Scientist: The target is the acyl carrier protein from Cellulomonas wangsupingiae, possibly one domain of it.
Target sequence: MDEVEVKVRTTLARVVPPGVDVPALPADADLVEDVGLDSLRVVALLTGIEDELGVECEPDLLDEPGRRSVRALVEHLSPLVADARGDAARAAGTGDDALRSATVEAEPLVR
Starting binder, a nanobody numbered straight along its chain: QVQLQESGGGLVQAGGSLRLSCKASGITFSIRRMTWYRQAPGKERELVALIYSGGSTLTVDSVKGRFTISRDNVQNTVYLEMNNLKPEDTAVYYCNARDFSLRRDYWGQGTQVTVSS

Predicted complex (target, then binder):
Amino acid sequence: MDEVEVKVRTTLARVVPPGVDVPALPADADLVEDVGLDSLRVVALLTGIEDELGVECEPDLLDEPGRRSVRALVEHLSPLVADARGDAARAAGTGDDALRSATVEAEPLVR
Amino acid sequence: QVQLQESGGGLVQAGGSLRLSCKASGITFSIRRMTWYRQAPGKERELVALIYSGGSTLTVDSVKGRFTISRDNVQNTVYLEMNNLKPEDTAVYYCNARDFSLRRDYWGQGTQVTVSS
């Protein structure tokens, strides 16, 4: 099971028009032409994916036919997720940075 | 404590312009995507525009060509320049920033924009 694909499909389920069966959706289906995402739903999909995966997407990610499928999204996102997980691990410092952040939450912070 | 503070709202006649600002303070993480939302009375909050840390933007169709989002990464401030305002733009405007490492959203308290006909 591809974890990135699971999260993409979970996010997609929240943004598709009524009646779309995301679990059954072929990975190659074009999300604009076949599924019918309008521009607002595309933005909602992108921001939802960014929120779930901890990455910034390219703003034109869903512009090109043939690059607007679940498979294409997973291929584009997987390297970004791997990089973000490396950065998050360094920021957390195996828990140390997260502890420091929680410890100073109540104060205005200096640079 | 991380805080977002919107400013620049007010009352303006249709066809007028306003420039909203959202300043982030108390930041302990790199600010990435920043987003403007709005909520009119009796309606759900809706996305208006967003800007990525690298400066790329997305703007919803209903305000495309009229609203421009920009940012100053040195001052941790995002702007929404609103031109040719219409009564349907009347709403409370909120800015949002997300700490992607901690998966935590921060919201401002909002600034009222009222466009009279």
Everything said here about binding, structures included, comes from computation; none of it has been measured.

Scientist: The first trial makes two swaps in the binder, Arg33→Gln in CDR1 and Ser53→Tyr in CDR2. Arg33 lies against the target's Thr47, forms salt bridges with its Glu50 and Asp51, and makes a backbone hydrogen bond to Glu56. Ser53 hydrogen-bonds to Glu56 through both backbone and side chain. Can the pair be regarded as beneficial for engagement of the target?

Colleague: No, it is predicted to be strongly detrimental, so the starting design remains the current lead. The model finds no trustworthy placement for the variant. Glutamine is uncharged, so it probably cannot replace the salt bridges; Tyr53's share of the damage is unclear.

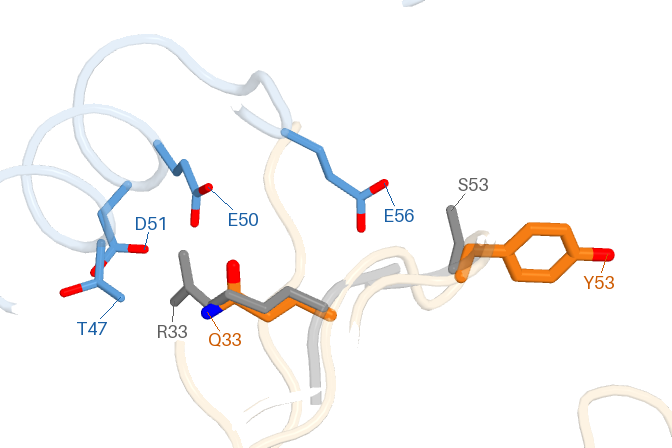
Arg33→Gln and Ser53→Tyr near target residues Thr47, Glu50, Asp51 and Glu56, with the old side chains gray, the new ones orange and the target blue. These views use one predicted model apiece and draw its polar contacts as dashes; only those that persist from model to model count as bonds in the text.

Scientist: Next, Thr28→Val in CDR1 with Arg104→His in CDR3. Neither old residue holds a steady contact with the target. If both were adopted, would they be worth keeping for binding purposes?

Colleague: No, predicted binding declines sharply with them, and the current lead stands. Once again the variant has no reliable pose. The contacts don't explain this, since neither position was touching the target to begin with.

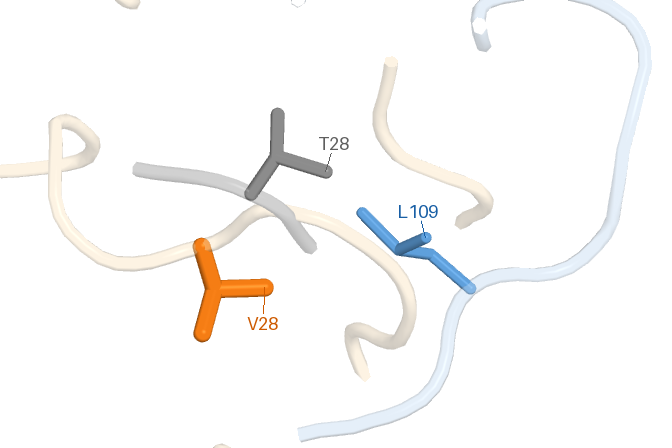
Thr28→Val, laid onto the earlier design's pose, with target residue Leu109.

Scientist: This trial pairs Thr28→Ser with Arg33→Gly, both in CDR1. Thr28 has no steady contact; Arg33 has the salt bridges to Glu50 and Asp51 described before. Does the pair do anything to binding at all?

Colleague: Yes, it is predicted to weaken it greatly, and the current lead is unchanged. The variant's position on the target can't be pinned down. Glycine has no side chain with which to answer the target's acids, which is a likely reason, though the two swaps weren't separated.

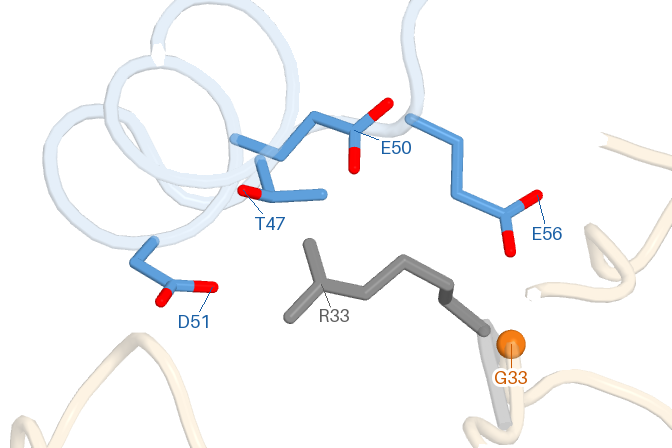
Arg33→Gly, laid onto the earlier design's pose, with target residues Thr47, Glu50, Asp51 and Glu56.

Scientist: Now Arg33→Gly returns, this time with Phe100→Ile in CDR3. Phe100 rests against the target's Gly54 and Val55. Does this variant retain less affinity for the target than the current lead?

Colleague: Yes, much less by prediction, so the lead holds. No dependable interface emerges. Losing the charge at 33 probably matters here too, which leaves the effect of isoleucine at 100 unknown.

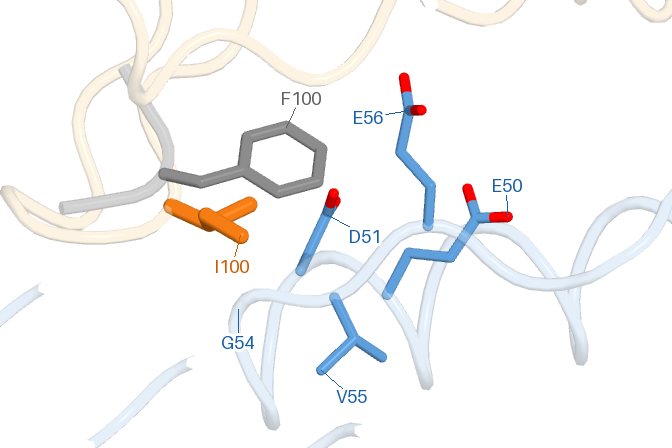
Phe100→Ile, laid onto the earlier design's pose, with target residues Glu50, Asp51, Gly54, Val55 and Glu56.

Scientist: What about keeping a positive charge at 33? The trial is Arg33→Lys with Arg103→Glu in CDR3. Arg103 hydrogen-bonds to the backbone of the target's Glu52, lies against that residue and forms a salt bridge with it. Does the pair confer improved recognition of the target?

Colleague: No, recognition is predicted to worsen by a large margin, and the lead stays put. The pose is unreliable. Glu103 would put a negative charge where Arg103 met an acidic residue, so repulsion is a reasonable inference. Lysine at 33 can't be judged from this pair.

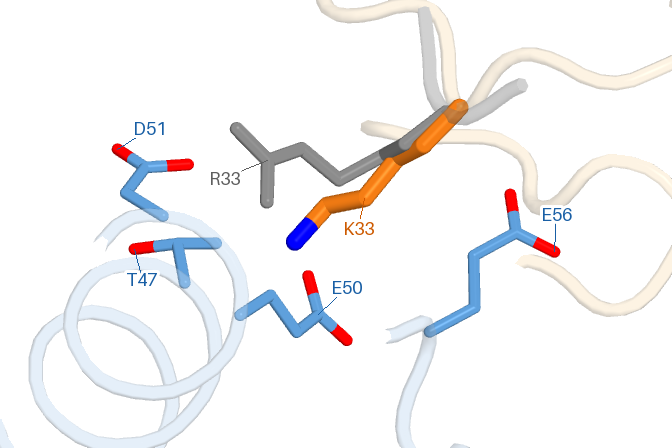
Arg33→Lys, laid onto the earlier design's pose, with target residues Thr47, Glu50, Asp51 and Glu56.

Scientist: The next swaps are Arg32→Tyr in CDR1 and Thr57→Val in CDR2. Arg32 hydrogen-bonds to the backbone of the target's Gly54 and lies against Glu56; Thr57 only grazes Pro59. Are they beneficial for engagement?

Colleague: No, the prediction has them strongly detrimental, and the lead is kept. The model can't place this variant with confidence either. Tyrosine lacks arginine's charge, which may count beside Glu56, but the swaps were tried only together.

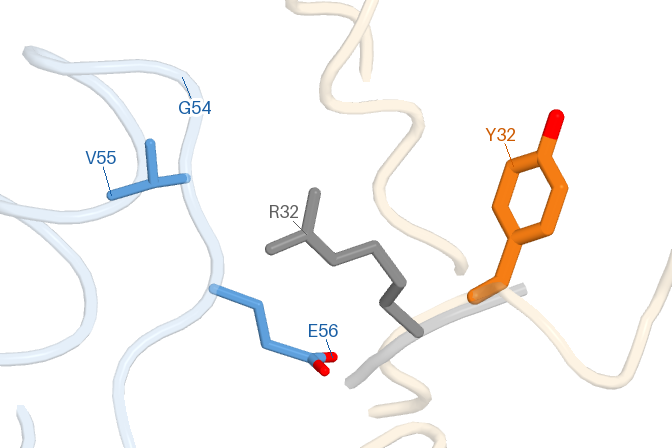
Arg32→Tyr with target residues Gly54, Val55 and Glu56.

Scientist: Two CDR3 arginines change in this trial: Arg98→Trp and Arg103→Ser. Arg98 forms a salt bridge with the target's Asp51 and also hydrogen-bonds to its backbone; Arg103 has its salt bridge to Glu52. Would the pair be worth keeping?

Colleague: No, binding is predicted to fall off badly, so the lead remains. The modelled complex is not dependable. Two positive charges facing acids are gone, and neither tryptophan nor serine can form a salt bridge in their place.

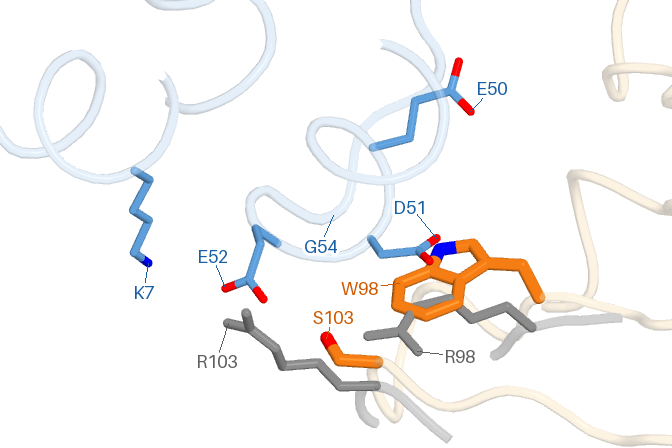
Arg98→Trp and Arg103→Ser, laid onto the earlier design's pose, with target residues Lys7, Glu50, Asp51, Glu52 and Gly54.

Scientist: Then Leu50→Met and Ser56→Ala, both in CDR2. Leu50 makes slight contact with the target's Val43 and Thr47, and Ser56 rests against Pro59. Does this do anything to binding?

Colleague: Yes, it is predicted to weaken it considerably, and the lead is retained. No firm pose results. Such modest old contacts don't account for so large a drop.

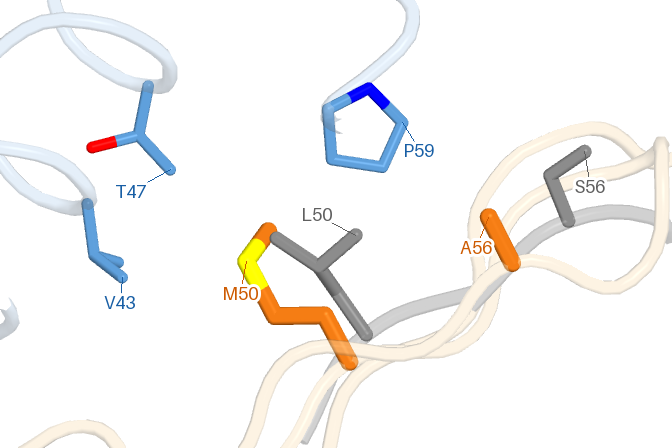
Leu50→Met and Ser56→Ala with target residues Val43, Thr47 and Pro59.

Scientist: Here three CDR2 swaps come together: Tyr52→Ser, Thr57→Ser and Leu58→Phe. Tyr52 hydrogen-bonds to the target's Glu50 and lies against Glu50, Glu56 and Pro59. Thr57 grazes Pro59, and Leu58 sits against Val43 and Pro59. Does the variant retain less affinity than the current lead?

Colleague: No, it is predicted to hold more, a plain improvement, and it becomes the current lead. The binder shifts on the target. Ser52 now hydrogen-bonds to Glu58, and Phe58 reaches Ser39, Leu40 and Val43, while Arg33 gives up several contacts, including its salt bridge to Asp51. Phe58's larger hydrophobic surface may help, but the three swaps can't be ranked.

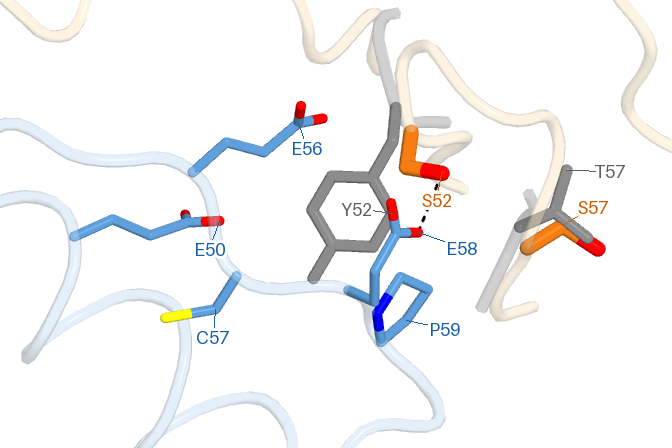
Tyr52→Ser and Thr57→Ser with target residues Glu50, Glu56, Cys57, Glu58 and Pro59.

Scientist: From that new lead, the trial is Leu50→Ile with Ser57→Phe in CDR2. Leu50 now rests against the target's Pro59, which Ser57 just grazes. Does recognition improve?

Colleague: Yes, by a large predicted margin, and this variant takes over as the current lead. Ile50 still rests against Pro59, and Phe57 lightly touches Pro59, Asp60 and Asp63. The pose moves again: Arg32 regains its bond to the backbone of Gly54, and Arg33 recovers Thr47 and its backbone bond to Glu56. Those recovered contacts may explain more than the new side chains' own.

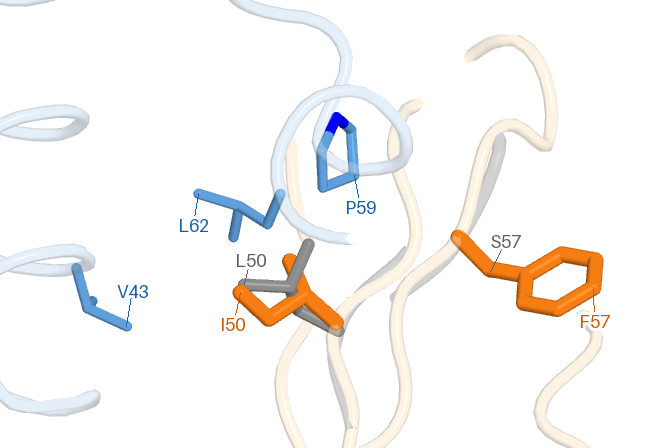
Leu50→Ile and Ser57→Phe, the old binder laid onto the new pose, with target residues Val43, Pro59 and Leu62.

Scientist: Position 50 changes once more, Ile50→Met, along with Phe100→Asn in CDR3. Ile50 sits against the target's Pro59, and Phe100 now lies against Glu50. Can the pair be regarded as beneficial?

Colleague: Yes, it is predicted to be beneficial, a plain gain, and it is the new current lead. Met50 reaches Val43, Leu46 and Pro59, and Asn100 hydrogen-bonds to Asp51. A polar side chain plausibly suits that acidic spot better than phenylalanine, though the gain belongs to the pair.

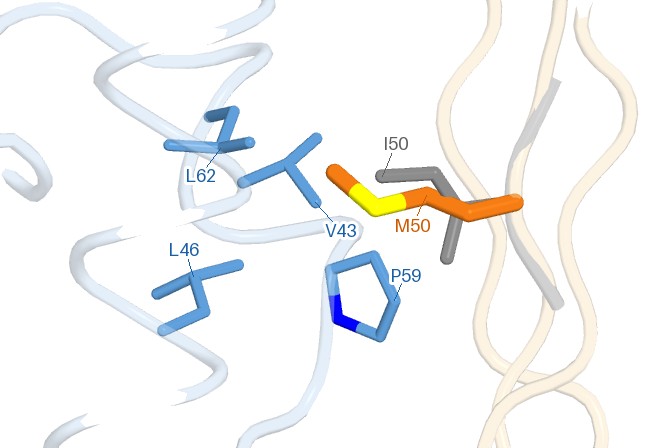
Ile50→Met with target residues Val43, Leu46, Pro59 and Leu62.

Scientist: This trial reverses two earlier changes, Phe58→Leu and Asn100→Phe. Phe58 currently lies against the target's Pro59, Leu62 and Asp63, and Asn100 has its hydrogen bond to Asp51. Is it worth adopting?

Colleague: No, predicted binding drops a long way, and the lead is untouched. Leu58 contacts only Val43. Phe100 lies against Glu50, Val55 and Glu56 but loses the hydrogen bond. The smaller side chain at 58 probably covers less of the target's hydrophobic surface; how the loss divides between the swaps is unknown.

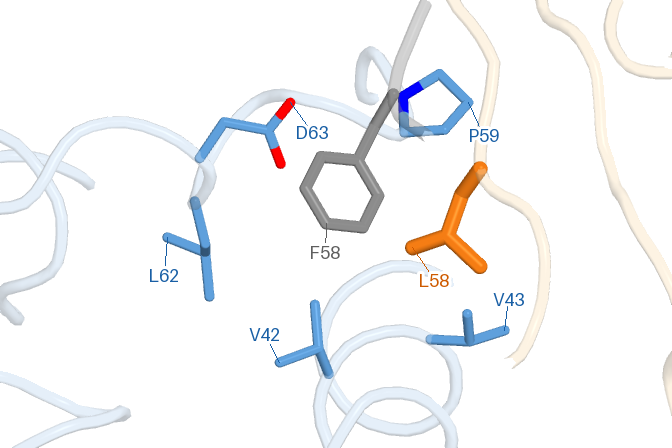
Phe58→Leu with target residues Val42, Val43, Pro59, Leu62 and Asp63.

Scientist: Now Arg32→Ile and Arg98→Tyr. Arg32 bonds to the backbone of the target's Gly54 and lies against Glu56; Arg98 rests against Thr47 and keeps its salt bridge to Asp51. Does this change binding?

Colleague: Yes, it is predicted to weaken it severely, so the lead carries on. The variant gets no credible pose. Both swaps remove positive charge beside acidic residues, the likeliest common cause.

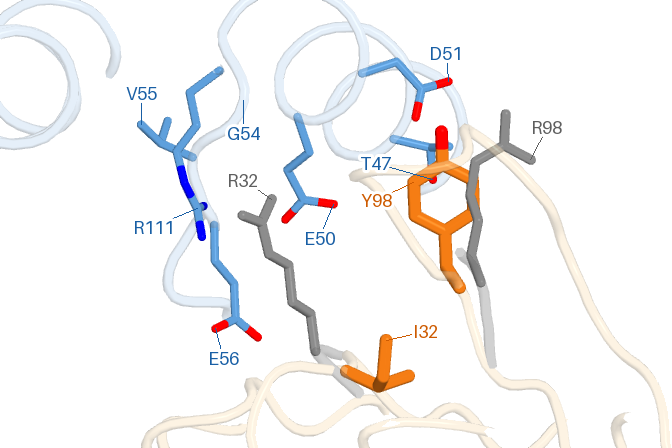
Arg32→Ile and Arg98→Tyr, laid onto the earlier design's pose, with target residues Thr47, Glu50, Asp51, Gly54, Val55, Glu56 and Arg111.

Scientist: Next come Ser53→Thr and Arg103→Leu. Ser53 still has both hydrogen bonds to the target's Glu56; Arg103 lies against Asp51 and forms a salt bridge with Glu52. Does the variant retain less affinity than the lead?

Colleague: Yes, far less by prediction, and the lead stays. Thr53 keeps both bonds to Glu56, whereas Leu103 still touches Asp51 but has no salt bridge. That points towards the lost charge at 103, without proving it.

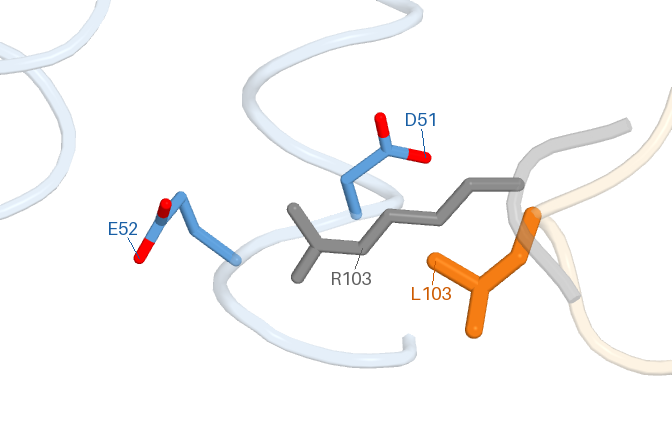
Arg103→Leu with target residues Asp51 and Glu52.

Scientist: A triple follows: Ser52→Met, Ser53→Leu and Arg103→Asn. Ser52 lies against the target's Glu56 and Pro59 and hydrogen-bonds to Glu58; the other two have the contacts just described. Is recognition improved?

Colleague: No, it is predicted to be much worse, and the lead is kept. The model offers no secure pose. Methionine and leucine can't supply the serines' side-chain hydrogen bonds, and asparagine has no charge for a salt bridge, so any of the three could contribute.

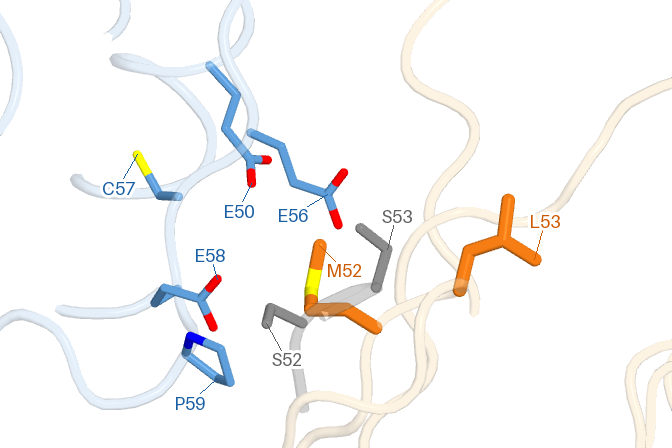
Ser52→Met and Ser53→Leu with target residues Glu50, Glu56, Cys57, Glu58 and Pro59.

Scientist: Another triple: Ser52→Phe, Phe57→Ser and Asn100→Phe. Ser52 has its bond to the target's Glu58, Phe57 grazes Pro59, Asp60 and Asp63, and Asn100 bonds to Asp51. Is that beneficial?

Colleague: No, it is predicted to be highly detrimental, and the lead is unchanged. Its pose can't be trusted. Two polar side chains that bonded to acids have become phenylalanines, a plausible reason, but the swaps can't be told apart.

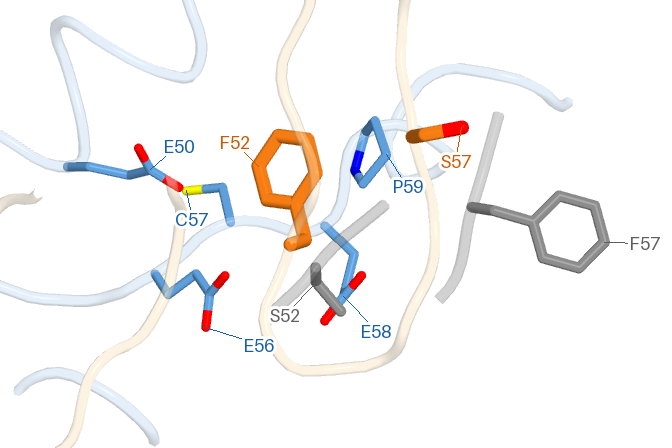
Ser52→Phe and Phe57→Ser with target residues Glu50, Glu56, Cys57, Glu58 and Pro59.

Scientist: And Asn100→Phe with Ser101→Arg, both in CDR3? Asn100 bonds to the target's Asp51, while Ser101 has no steady contact. Would the pair be worth keeping?

Colleague: No, binding is predicted to decline steeply, and the lead survives. Phe100 lies against Glu50, Val55 and Glu56, and Arg101 only brushes Gly54 and Asp87. The pose shifts, and Arg32 loses its contacts with Gly54 and Glu56. An added positive charge evidently doesn't make up for the rest.

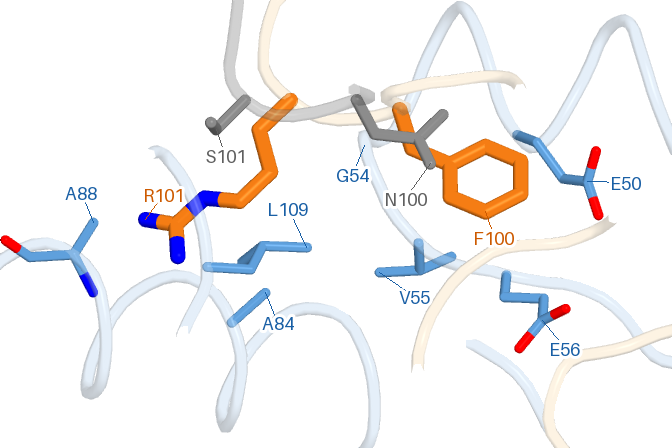
Asn100→Phe and Ser101→Arg, the old binder laid onto the new pose, with target residues Glu50, Gly54, Val55, Glu56, Ala84, Ala88 and Leu109.

Scientist: Which design finishes best, then?

Colleague: The one with Met50 and Asn100, predicted to bind far better than the start. It differs from it by Leu50→Met, Tyr52→Ser, Thr57→Phe, Leu58→Phe and Phe100→Asn.
Best design: QVQLQESGGGLVQAGGSLRLSCKASGITFSIRRMTWYRQAPGKERELVAMISSGGSFFTVDSVKGRFTISRDNVQNTVYLEMNNLKPEDTAVYYCNARDNSLRRDYWGQGTQVTVSS

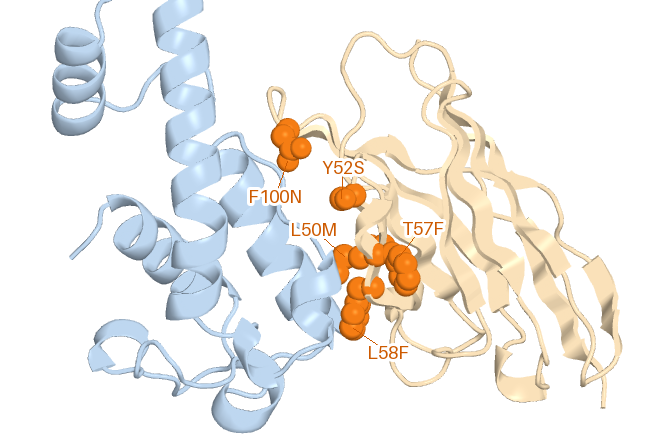
The whole final complex, target pale blue and binder pale orange, with the side chains that differ from the start as orange spheres.

Scientist: So what does this target want from a binder?

Colleague: The predictions favor positive charge against its acidic stretch. Arg33, Arg98 and Arg103 form salt bridges with Glu50, Asp51 and Glu52, and Arg32 sits by Glu56. Every replacement tried at these four fared far worse, though always alongside another swap, and lysine at 33 was never tested fairly.

In CDR2, they favor small, polar side chains at 52 and 53, where serines bond to Glu58 and Glu56. Threonine at 53 keeps its bonds, so it isn't ruled out. Hydrophobic side chains suit 50 and 58, where Met50 and Phe58 cover Val43, Leu46, Pro59 and Leu62. Methionine at 50 failed in the starting setting beside Ser56→Ala, so its value may depend on its surroundings. Phe57 arrived with a large gain, but its own contacts are light.

At 100, asparagine looks better than phenylalanine, which returned in three losing combinations. What to avoid, then, is removing the arginines, placing negative charge at 103, or putting bulky hydrophobic groups at 52. Position 28 stays a caution: its swaps lost without any contact to explain why.